Biochemist: The target is a putative acetyltransferase from Pseudomonadota: MAEHAFALDATGLSAATVTFWTAWQDDVLAGFGALKELDGTHGEVKSMRAAPAARGTGVGRNILRHIITEARKRGYARVSLETGTAALHAPAISLYRSAGFVPCEPFADYRASPHNQFMSLDLSN

The starting nanobody, numbered sequentially along its chain, is: QLQLVESGGGLVQAGGSMRLSCAASRNIDLIVMGWHRQAPGKQRELVAKIVIGKPTYADSVKGRFTISRDNTKNTVYLQMNSLKVEDTAVYYCAATPLETLERYWGQGTQVTVSS

Backbone model:
């Protein structure tokens, strides 16, 4: 996988509990991700997404790394995420596993279904 | 589907001010909103964008233009001050919902700055 330099913009949010990052290649939005505070020790990675033109450029890995760094800086004990189970989600699941995420039980208000799965990263080690 | 309706364009003297509005057909909280412009014979260029609450501007308009949003009205604005003849263009509202990353455009509104 070729790795590209991206300009990351940490955008302040009108909602106090969500921090949002956009990744840019020149004037083109290449991807985004967000970190939501569930409580003082637990964060949620929200909707990691790359634009089709940025597939294979490392944009998702770059954004995820920044989210994990921010979660550690906040002192969170873990971060969790909800993602789909369909085959189209396999690249995202592979990225999460490579960053150390492992399967977990549903968290917050989520309910398990055939169409979702849950992963978490322990930040206390 | 996302529909965008621009308004507020027209004729204005150089040095004057004008405010453009763009009403969206849905909630814009998680939509990257922006304004682009296209002068005759030129390519469309970014003027300003607002990602959630953070604005960014093209160098040519910094200090003169202000983008803002009112999420309760699903509307984004472009306040244009100290207008120059070179600001003459069709101005387009752009919206990129974060769930799809597909960009939508309004119909455009003409801004003409006379000397």
């Amino acid at each position: 996988m070729a790795e590209h330099a991206f300009a990351l913009d940490a955008t302040g949010l009108s909602a106090a509990t969500v921090t949002f990052w956009t990744a840019w290649q020149d004037d083109v939005l290449a991807g985004f991700g967000a970190l939501k505070e569930l409580d003082g020790t637990h964060g949620e990675v929200k909707s990691m997404r790359a634009a089709p033109a940025a597939r294979g450029t490392g944009v998702g890995r770059n954004i995820l790394r920044h989210i994990i760094t921010e979660a550690r800086k906040r002192g969170y004990a873990r971060v969790s995420l909800e993602t789909g189970t369909a085959a189209l989600h396999a690249p995202a699941i592979s990225l999460y596993r490579s960053a150390g995420f492992v399967p977990c039980e549903p968290f917050a208000d989520y309910r398990a279904s055939p169409h979702n799965q849950f992963m978490s990263l322990d930040l206390s080690n | 589907q996302l529909q965008l309706v621009e308004s507020g364009g027209g004729l204005v003297q150089a040095g004057g001010s004008m405010r453009l509005s763009c009403a969206a057909s849905r909630n814009i909280d998680l939509i990257v909103m922006g304004w682009h412009r296209q002068a005759p014979g030129k390519q469309r260029e970014l003027v300003a964008k607002i990602v959630i609450g953070k604005p960014t501007y093209a160098d040519s308009v910094k200090g003169r233009f202000t983008i803002s949003r009112d999420n309760t009205k699903n509307t984004v604005y472009l306040q244009m001050n100290s207008l120059k003849v070179e600001d003459t263009a069709v101005y387009y509202c752009a919206a990129t919902p974060l769930e799809t990353l597909e960009r939508y455009w309004g119909q455009g509104t003409q801004v003409t700055v006379s000397s």

Structural biologist: All the structures and outcomes here are computed predictions, and real binding may differ.

Biochemist: The first trial gives the binder isoleucine in place of Val51 in CDR2 and aspartate in place of Thr100 in CDR3. What happens?

Structural biologist: The pair is predicted to be harmful. Val51 only grazes the target's Phe20, Thr22 and Trp24, and Thr100 has no consistent partner. The variant cannot be placed reliably on the target, and neither substitution can be singled out, so the starting design stays.

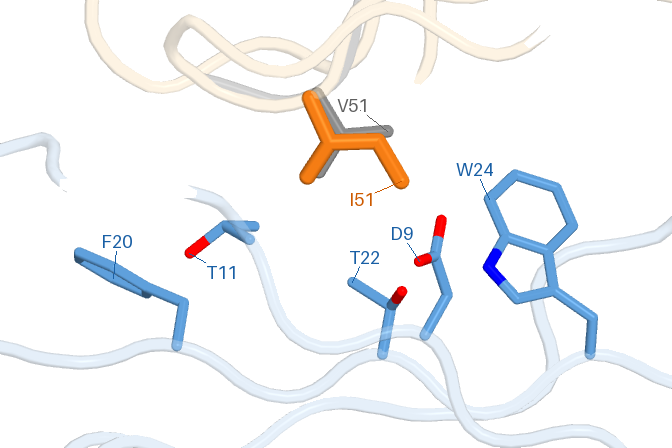
Isoleucine in place of Val51 near target Phe20, Thr22 and Trp24, with the old side chain gray, the new one orange and target residues blue. Throughout, dashed lines are the polar contacts of just the one model drawn; the text goes by what most predictions agree on, which may be fewer bonds.

Biochemist: What about glutamate in place of Lys54 in CDR2?

Structural biologist: That gives a poorer predicted binder. Lys54 lies at the edge of the target's Asp9, Ala10 and Thr11. Reversing its charge might bring repulsion from Asp9, though the variant's position is too uncertain to show this. Lysine is kept.

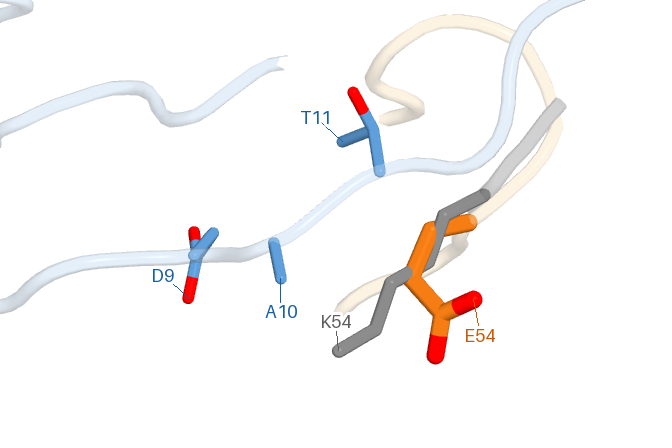
Glutamate in place of Lys54, beside target Asp9, Ala10 and Thr11.

Biochemist: And valine in place of Ile52 in CDR2, with threonine in place of Glu102 in CDR3?

Structural biologist: Together they are predicted to be harmful, and both are dropped. Ile52 rests against the target's Leu13, while Glu102 makes no lasting contact. Valine is a carbon shorter and may reach Leu13 less well, but no clear binding arrangement emerges, and either substitution could be responsible.

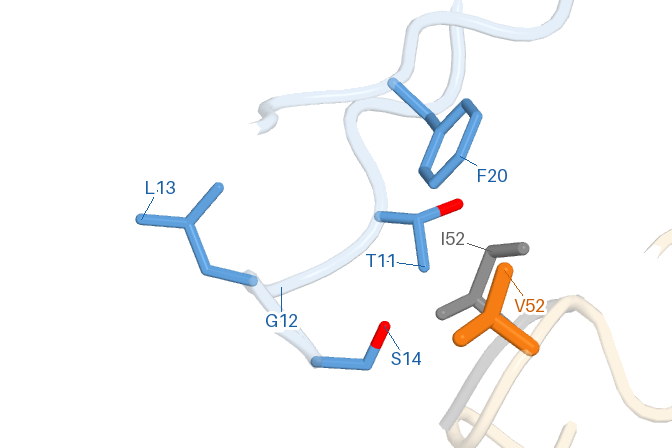
Valine in place of Ile52, with target Thr11 to Ser14 and Phe20.

Biochemist: How does tyrosine in place of the binder's Ile52 fare?

Structural biologist: It is a poorer predicted binder than the starting design. Isoleucine's hydrophobic contact with target Leu13 gives way to a complex with no dependable geometry. A large ring with a polar tip may fit badly beside that stretch of the target, so isoleucine remains.

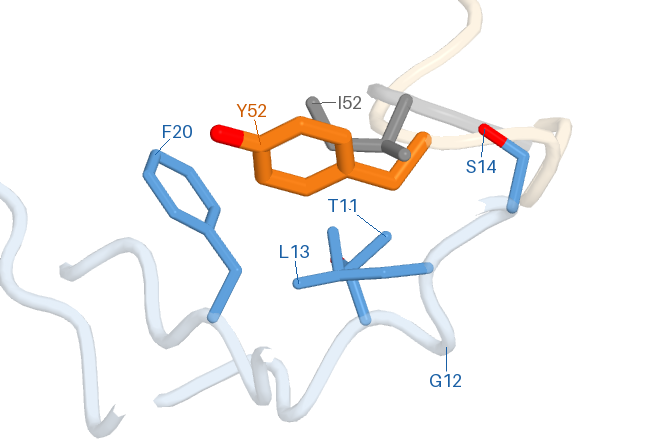
Tyrosine in place of Ile52, with the variant laid onto the earlier design's pose near target Leu13 and Phe20.

Biochemist: In CDR1, what does methionine in place of Val32 do?

Structural biologist: The substitution is predicted to be harmful and is not kept. Val32 sits against Leu29 on a target strand, whereas the methionine variant finds no convincing placement. Both side chains are hydrophobic, so methionine's length and flexibility may be the difficulty.

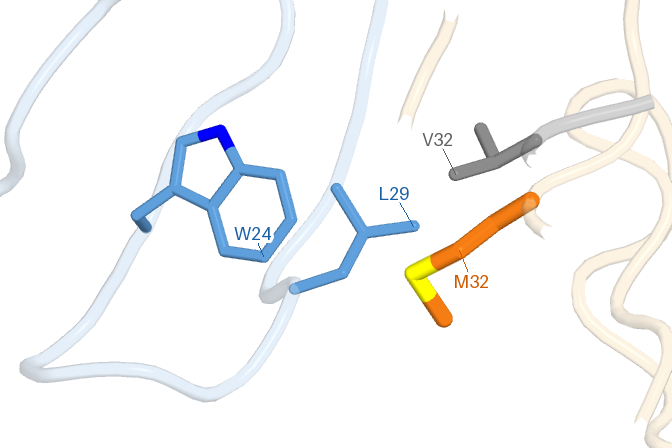
Methionine in place of Val32, near target Trp24 and Leu29.

Biochemist: Suppose the only substitution is leucine in place of Val51 in CDR2.

Structural biologist: That is probably a poorer predicted binder, though there is some doubt. Valine lightly brushes target Phe20, Thr22 and Trp24, and where leucine would sit is unresolved. Extra bulk seems to bring no benefit against these strand residues, and valine stays.

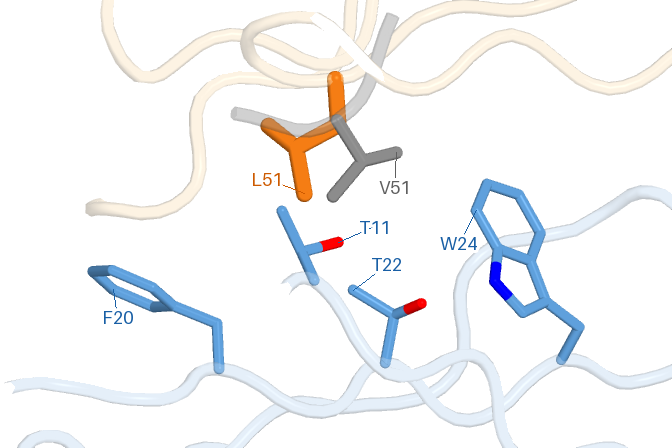
Leucine in place of Val51, with target Thr11, Phe20, Thr22 and Trp24.

Biochemist: And leucine in place of Val32 in CDR1?

Structural biologist: It is predicted to be harmful, so the starting design is still the best design so far. No trustworthy arrangement replaces the one with Val32 against target Leu29. Leucine and methionine both extend farther than valine, which suggests that this site prefers a short side chain.

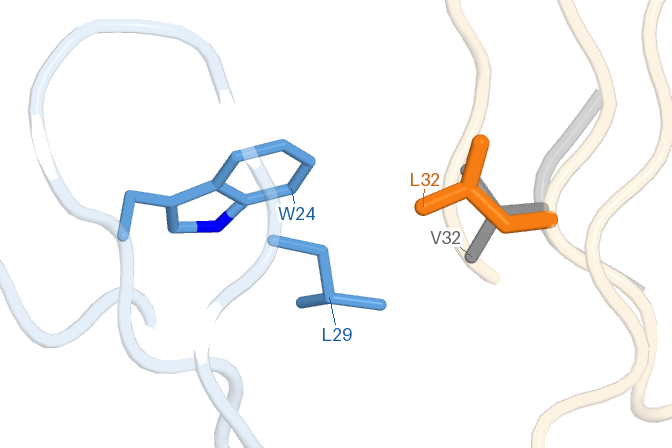
Leucine in place of Val32, beside target Trp24 and Leu29.

Biochemist: What comes of tyrosine in place of Leu101 in CDR3?

Structural biologist: A poorer predicted binder, which is set aside. Leu101 nestles among the target's Leu29, Phe32, Arg49, Ala50 and Ala51. A broad, rigid ring may not fit where the branched leucine does, although the variant's own contacts cannot be assigned with confidence.

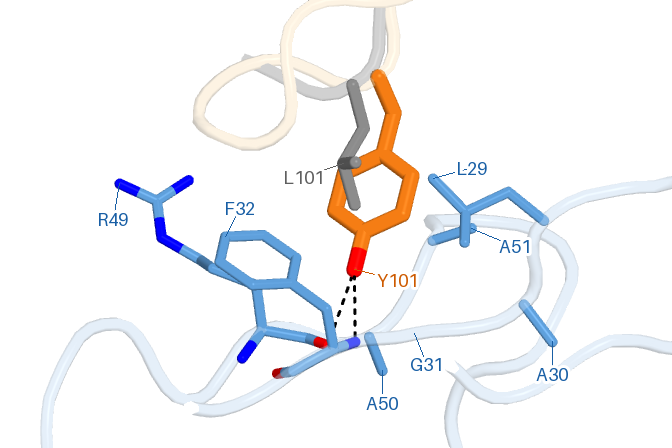
Tyrosine in place of Leu101, among target Leu29 to Phe32 and Arg49 to Ala51.

Biochemist: What about tyrosine in place of Leu98, in the same loop?

Structural biologist: This is a far better predicted binder, and it becomes the best design so far. Leu98 lies against target Phe20 and Phe32. Tyr98 keeps Phe32, meets target Ser47 and Arg49, and hydrogen-bonds to that arginine. A ring bearing a hydroxyl plausibly suits this partly aromatic, partly polar surface.

The nanobody also shifts. Its Ile31 gains target Phe32 and its Val51 settles on target Trp24, while its framework Leu46 leaves target Asp27. The gain may therefore reflect the whole rearrangement.

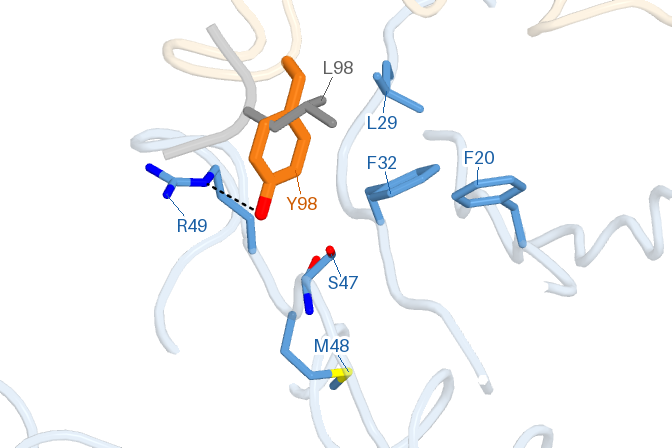
Tyrosine in place of Leu98, with target Phe20, Phe32, Ser47 and Arg49.

Biochemist: On that design, how do tyrosine in place of Ile31 in CDR1 and leucine in place of Lys49 in CDR2 perform?

Structural biologist: They are predicted to be very harmful, and neither is retained. The binder's Ile31 contacts target Phe32, and its Lys49 lies against target Trp24. The variant has no well-defined position. Tyrosine might crowd the phenylalanine, or leucine might lack lysine's reach along the tryptophan ring, but this trial cannot separate the two.

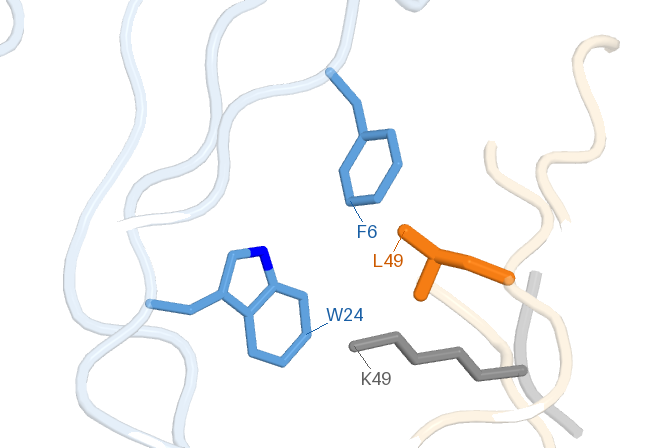
Leucine in place of the binder's Lys49, near target Phe6 and Trp24.

Biochemist: And isoleucine in place of Val32 in CDR1, with tyrosine in place of Val51 in CDR2?

Structural biologist: That makes a far poorer predicted binder. In the best design so far, both valines press on target Trp24. Enlarging both may overfill the space around its ring, although there is no reliable geometry to confirm that or to apportion blame. The valines stay.

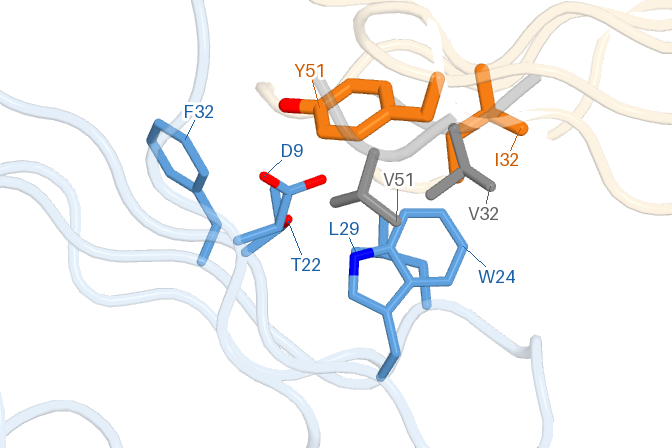
Tyrosine in place of Val51 and isoleucine in place of Val32, with target Thr22, Trp24, Leu29 and Phe32.

Biochemist: What follows from proline in place of Ile31 in CDR1 and aspartate in place of Gly53 in CDR2?

Structural biologist: The combination is predicted to be helpful, and both are carried forward with Tyr98. Pro31 preserves isoleucine's contact with target Phe32. Gly53 has no regular partner, and Asp53 only skims target Leu13, so the contacts explain little. Adding proline and removing glycine could each stiffen a loop, but neither can be credited alone.

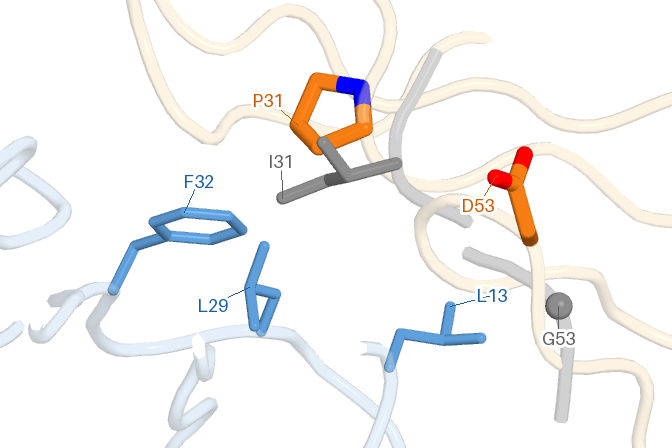
Proline in place of Ile31 and aspartate in place of Gly53, with target Leu13, Leu29 and Phe32.

Biochemist: What about leucine in place of Tyr98, restoring the original CDR3 residue?

Structural biologist: It yields a better predicted binder, now the best design so far. Leu98 holds on to target Phe32, Ser47 and Arg49, and its backbone still hydrogen-bonds to Arg49. Tyrosine's side-chain hydrogen bonds to that arginine and to the Ser47 backbone disappear, but the binder's Leu101 gains contact with target Leu29 and Phe32.

Perhaps the smaller residue lets CDR3 settle closer. With Pro31 and Asp53 present, the preference at position 98 is reversed, so a substitution's value depends on the sequence around it.

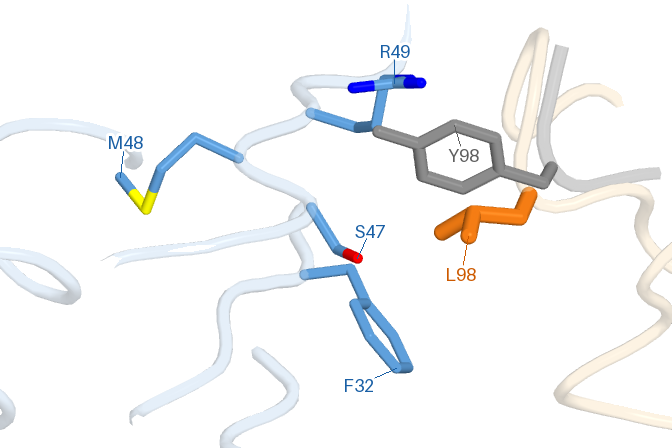
Leucine in place of Tyr98, beside target Phe32, Ser47, Met48 and Arg49.

Biochemist: How does tyrosine in place of Asp53 in CDR2 compare?

Structural biologist: It is predicted to be harmless, with no real gain, so aspartate stays. Asp53 now just brushes the target loop at Thr11 and Gly12. Tyr53 reaches target Ser14, and the binder's Ile52 picks up target Leu13. Added contact at this edge does not appear to improve the design.

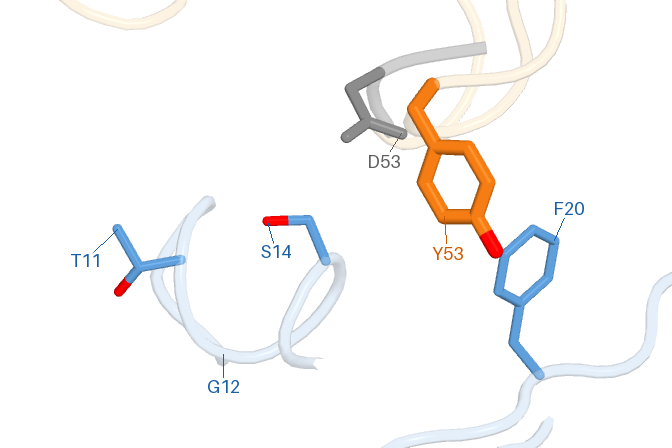
Tyrosine in place of Asp53, with target Thr11, Gly12, Ser14 and Phe20.

Biochemist: And threonine in place of Ile52, next door?

Structural biologist: That is predicted to be harmful, and isoleucine is retained. Either residue contacts target Phe20 and Phe32, but threonine is smaller and polar, probably a weaker match for those rings. The binder's Leu101 also loses target Leu29, so the effect may spread beyond CDR2.

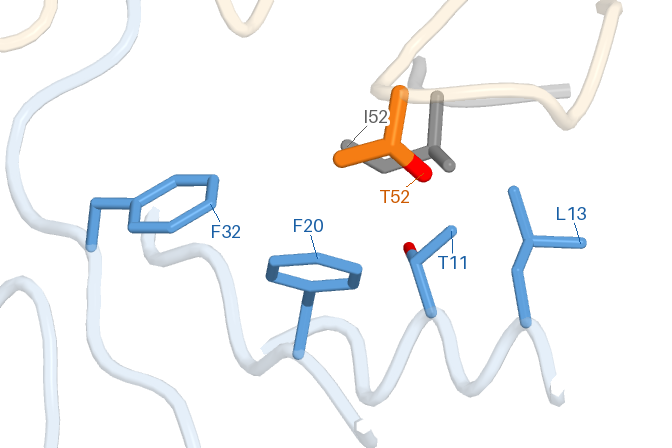
Threonine in place of Ile52, near target Thr11, Leu13, Phe20 and Phe32.

Biochemist: What does asparagine in place of Leu101 in CDR3 do?

Structural biologist: The result is a far poorer predicted binder, so leucine stays. Leu101 spans target Leu29, Gly31, Phe32 and Arg49 to Ala51, whereas Asn101 meets only target Val28. Asparagine is similar in size, but its polar amide is presumably ill suited to that largely nonpolar patch.

The nanobody moves as well. Its Val32 and Lys49 leave target Trp24, and its Glu102 leaves target Pro52. Its Asp29 forms a salt bridge with target Arg49, and its Pro31 and Leu98 reach target Leu29, but these gains evidently do not compensate.

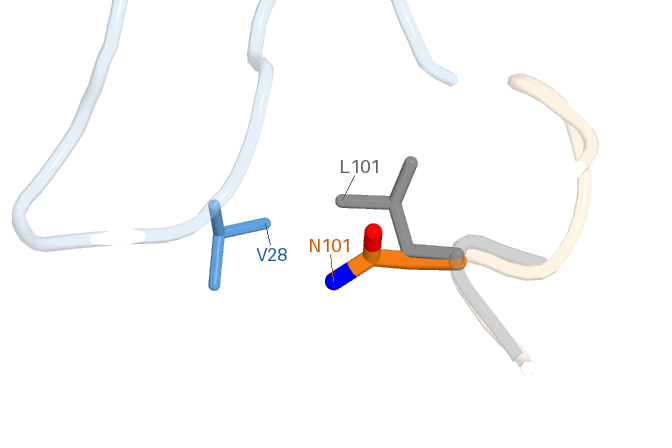
Asparagine in place of Leu101 near target Val28, with the old binder laid onto the new pose.

Biochemist: And threonine in place of Arg103, also in CDR3?

Structural biologist: It is predicted to be harmful and is not adopted. Arg103 forms a salt bridge with Asp27 in a target loop and hydrogen-bonds to its backbone. Short, uncharged threonine makes no stable contact, and the binder's Leu101 loses target Phe32. Arginine's reach and charge probably help hold CDR3 in position.

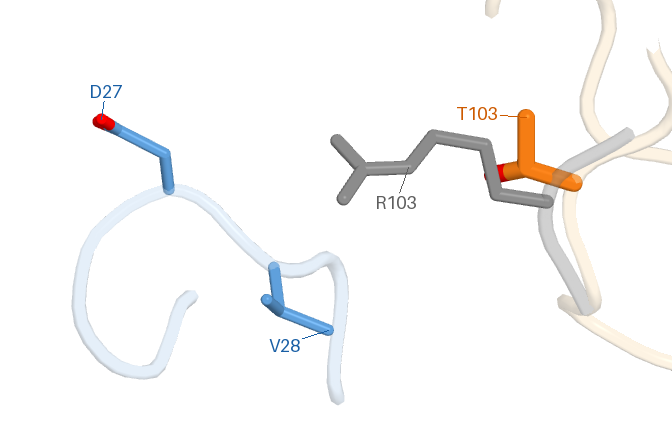
Threonine in place of Arg103, beside target Asp27 and Val28.

Biochemist: Which design is best overall?

Structural biologist: The one with proline in place of Ile31 and aspartate in place of Gly53, with Leu98 restored. It is a far better predicted binder than the start, although its modelled interface is only moderately certain. Its sequence is: QLQLVESGGGLVQAGGSMRLSCAASRNIDLPVMGWHRQAPGKQRELVAKIVIDKPTYADSVKGRFTISRDNTKNTVYLQMNSLKVEDTAVYYCAATPLETLERYWGQGTQVTVSS

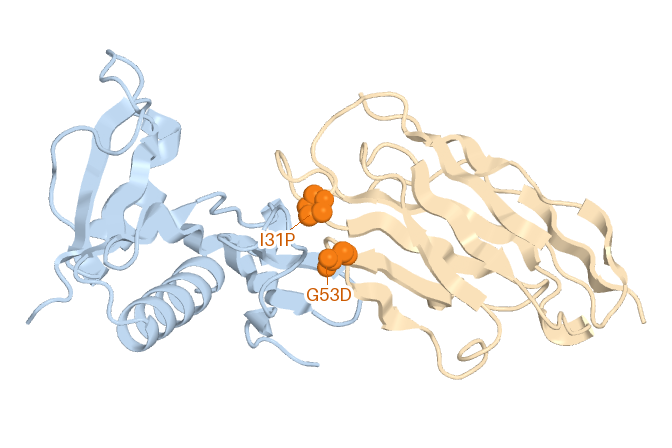
The whole final complex, with the target pale blue, the binder pale orange and the side chains that differ from the start as orange spheres.

Biochemist: So what does this target want from a binder?

Structural biologist: The predictions favor compact hydrophobic side chains against the target's strands, supported by polar contacts to its loops. In CDR3, that means Leu101 across target Leu29, Phe32 and Arg49 to Ala51, and Leu98 on target Phe32 with a backbone hydrogen bond to Arg49. Tyrosine at 98 is preferred in the starting sequence, but not alongside Pro31 and Asp53. The long, positive Arg103 pairs with target Asp27, while Glu102 rests on target Pro52.

In the other binder loops, Pro31 and Ile52 cover target Phe32, with Ile52 also on target Phe20, and Val32, Lys49 and Val51 gather around target Trp24. Pro31 and Asp53 are favored as a pair, though position 53 accepts tyrosine too.

The predictions argue against longer side chains at binder position 32 and probably 51, against small polar residues or tyrosine at 52 and 101, and against glutamate at 54 or threonine at 103.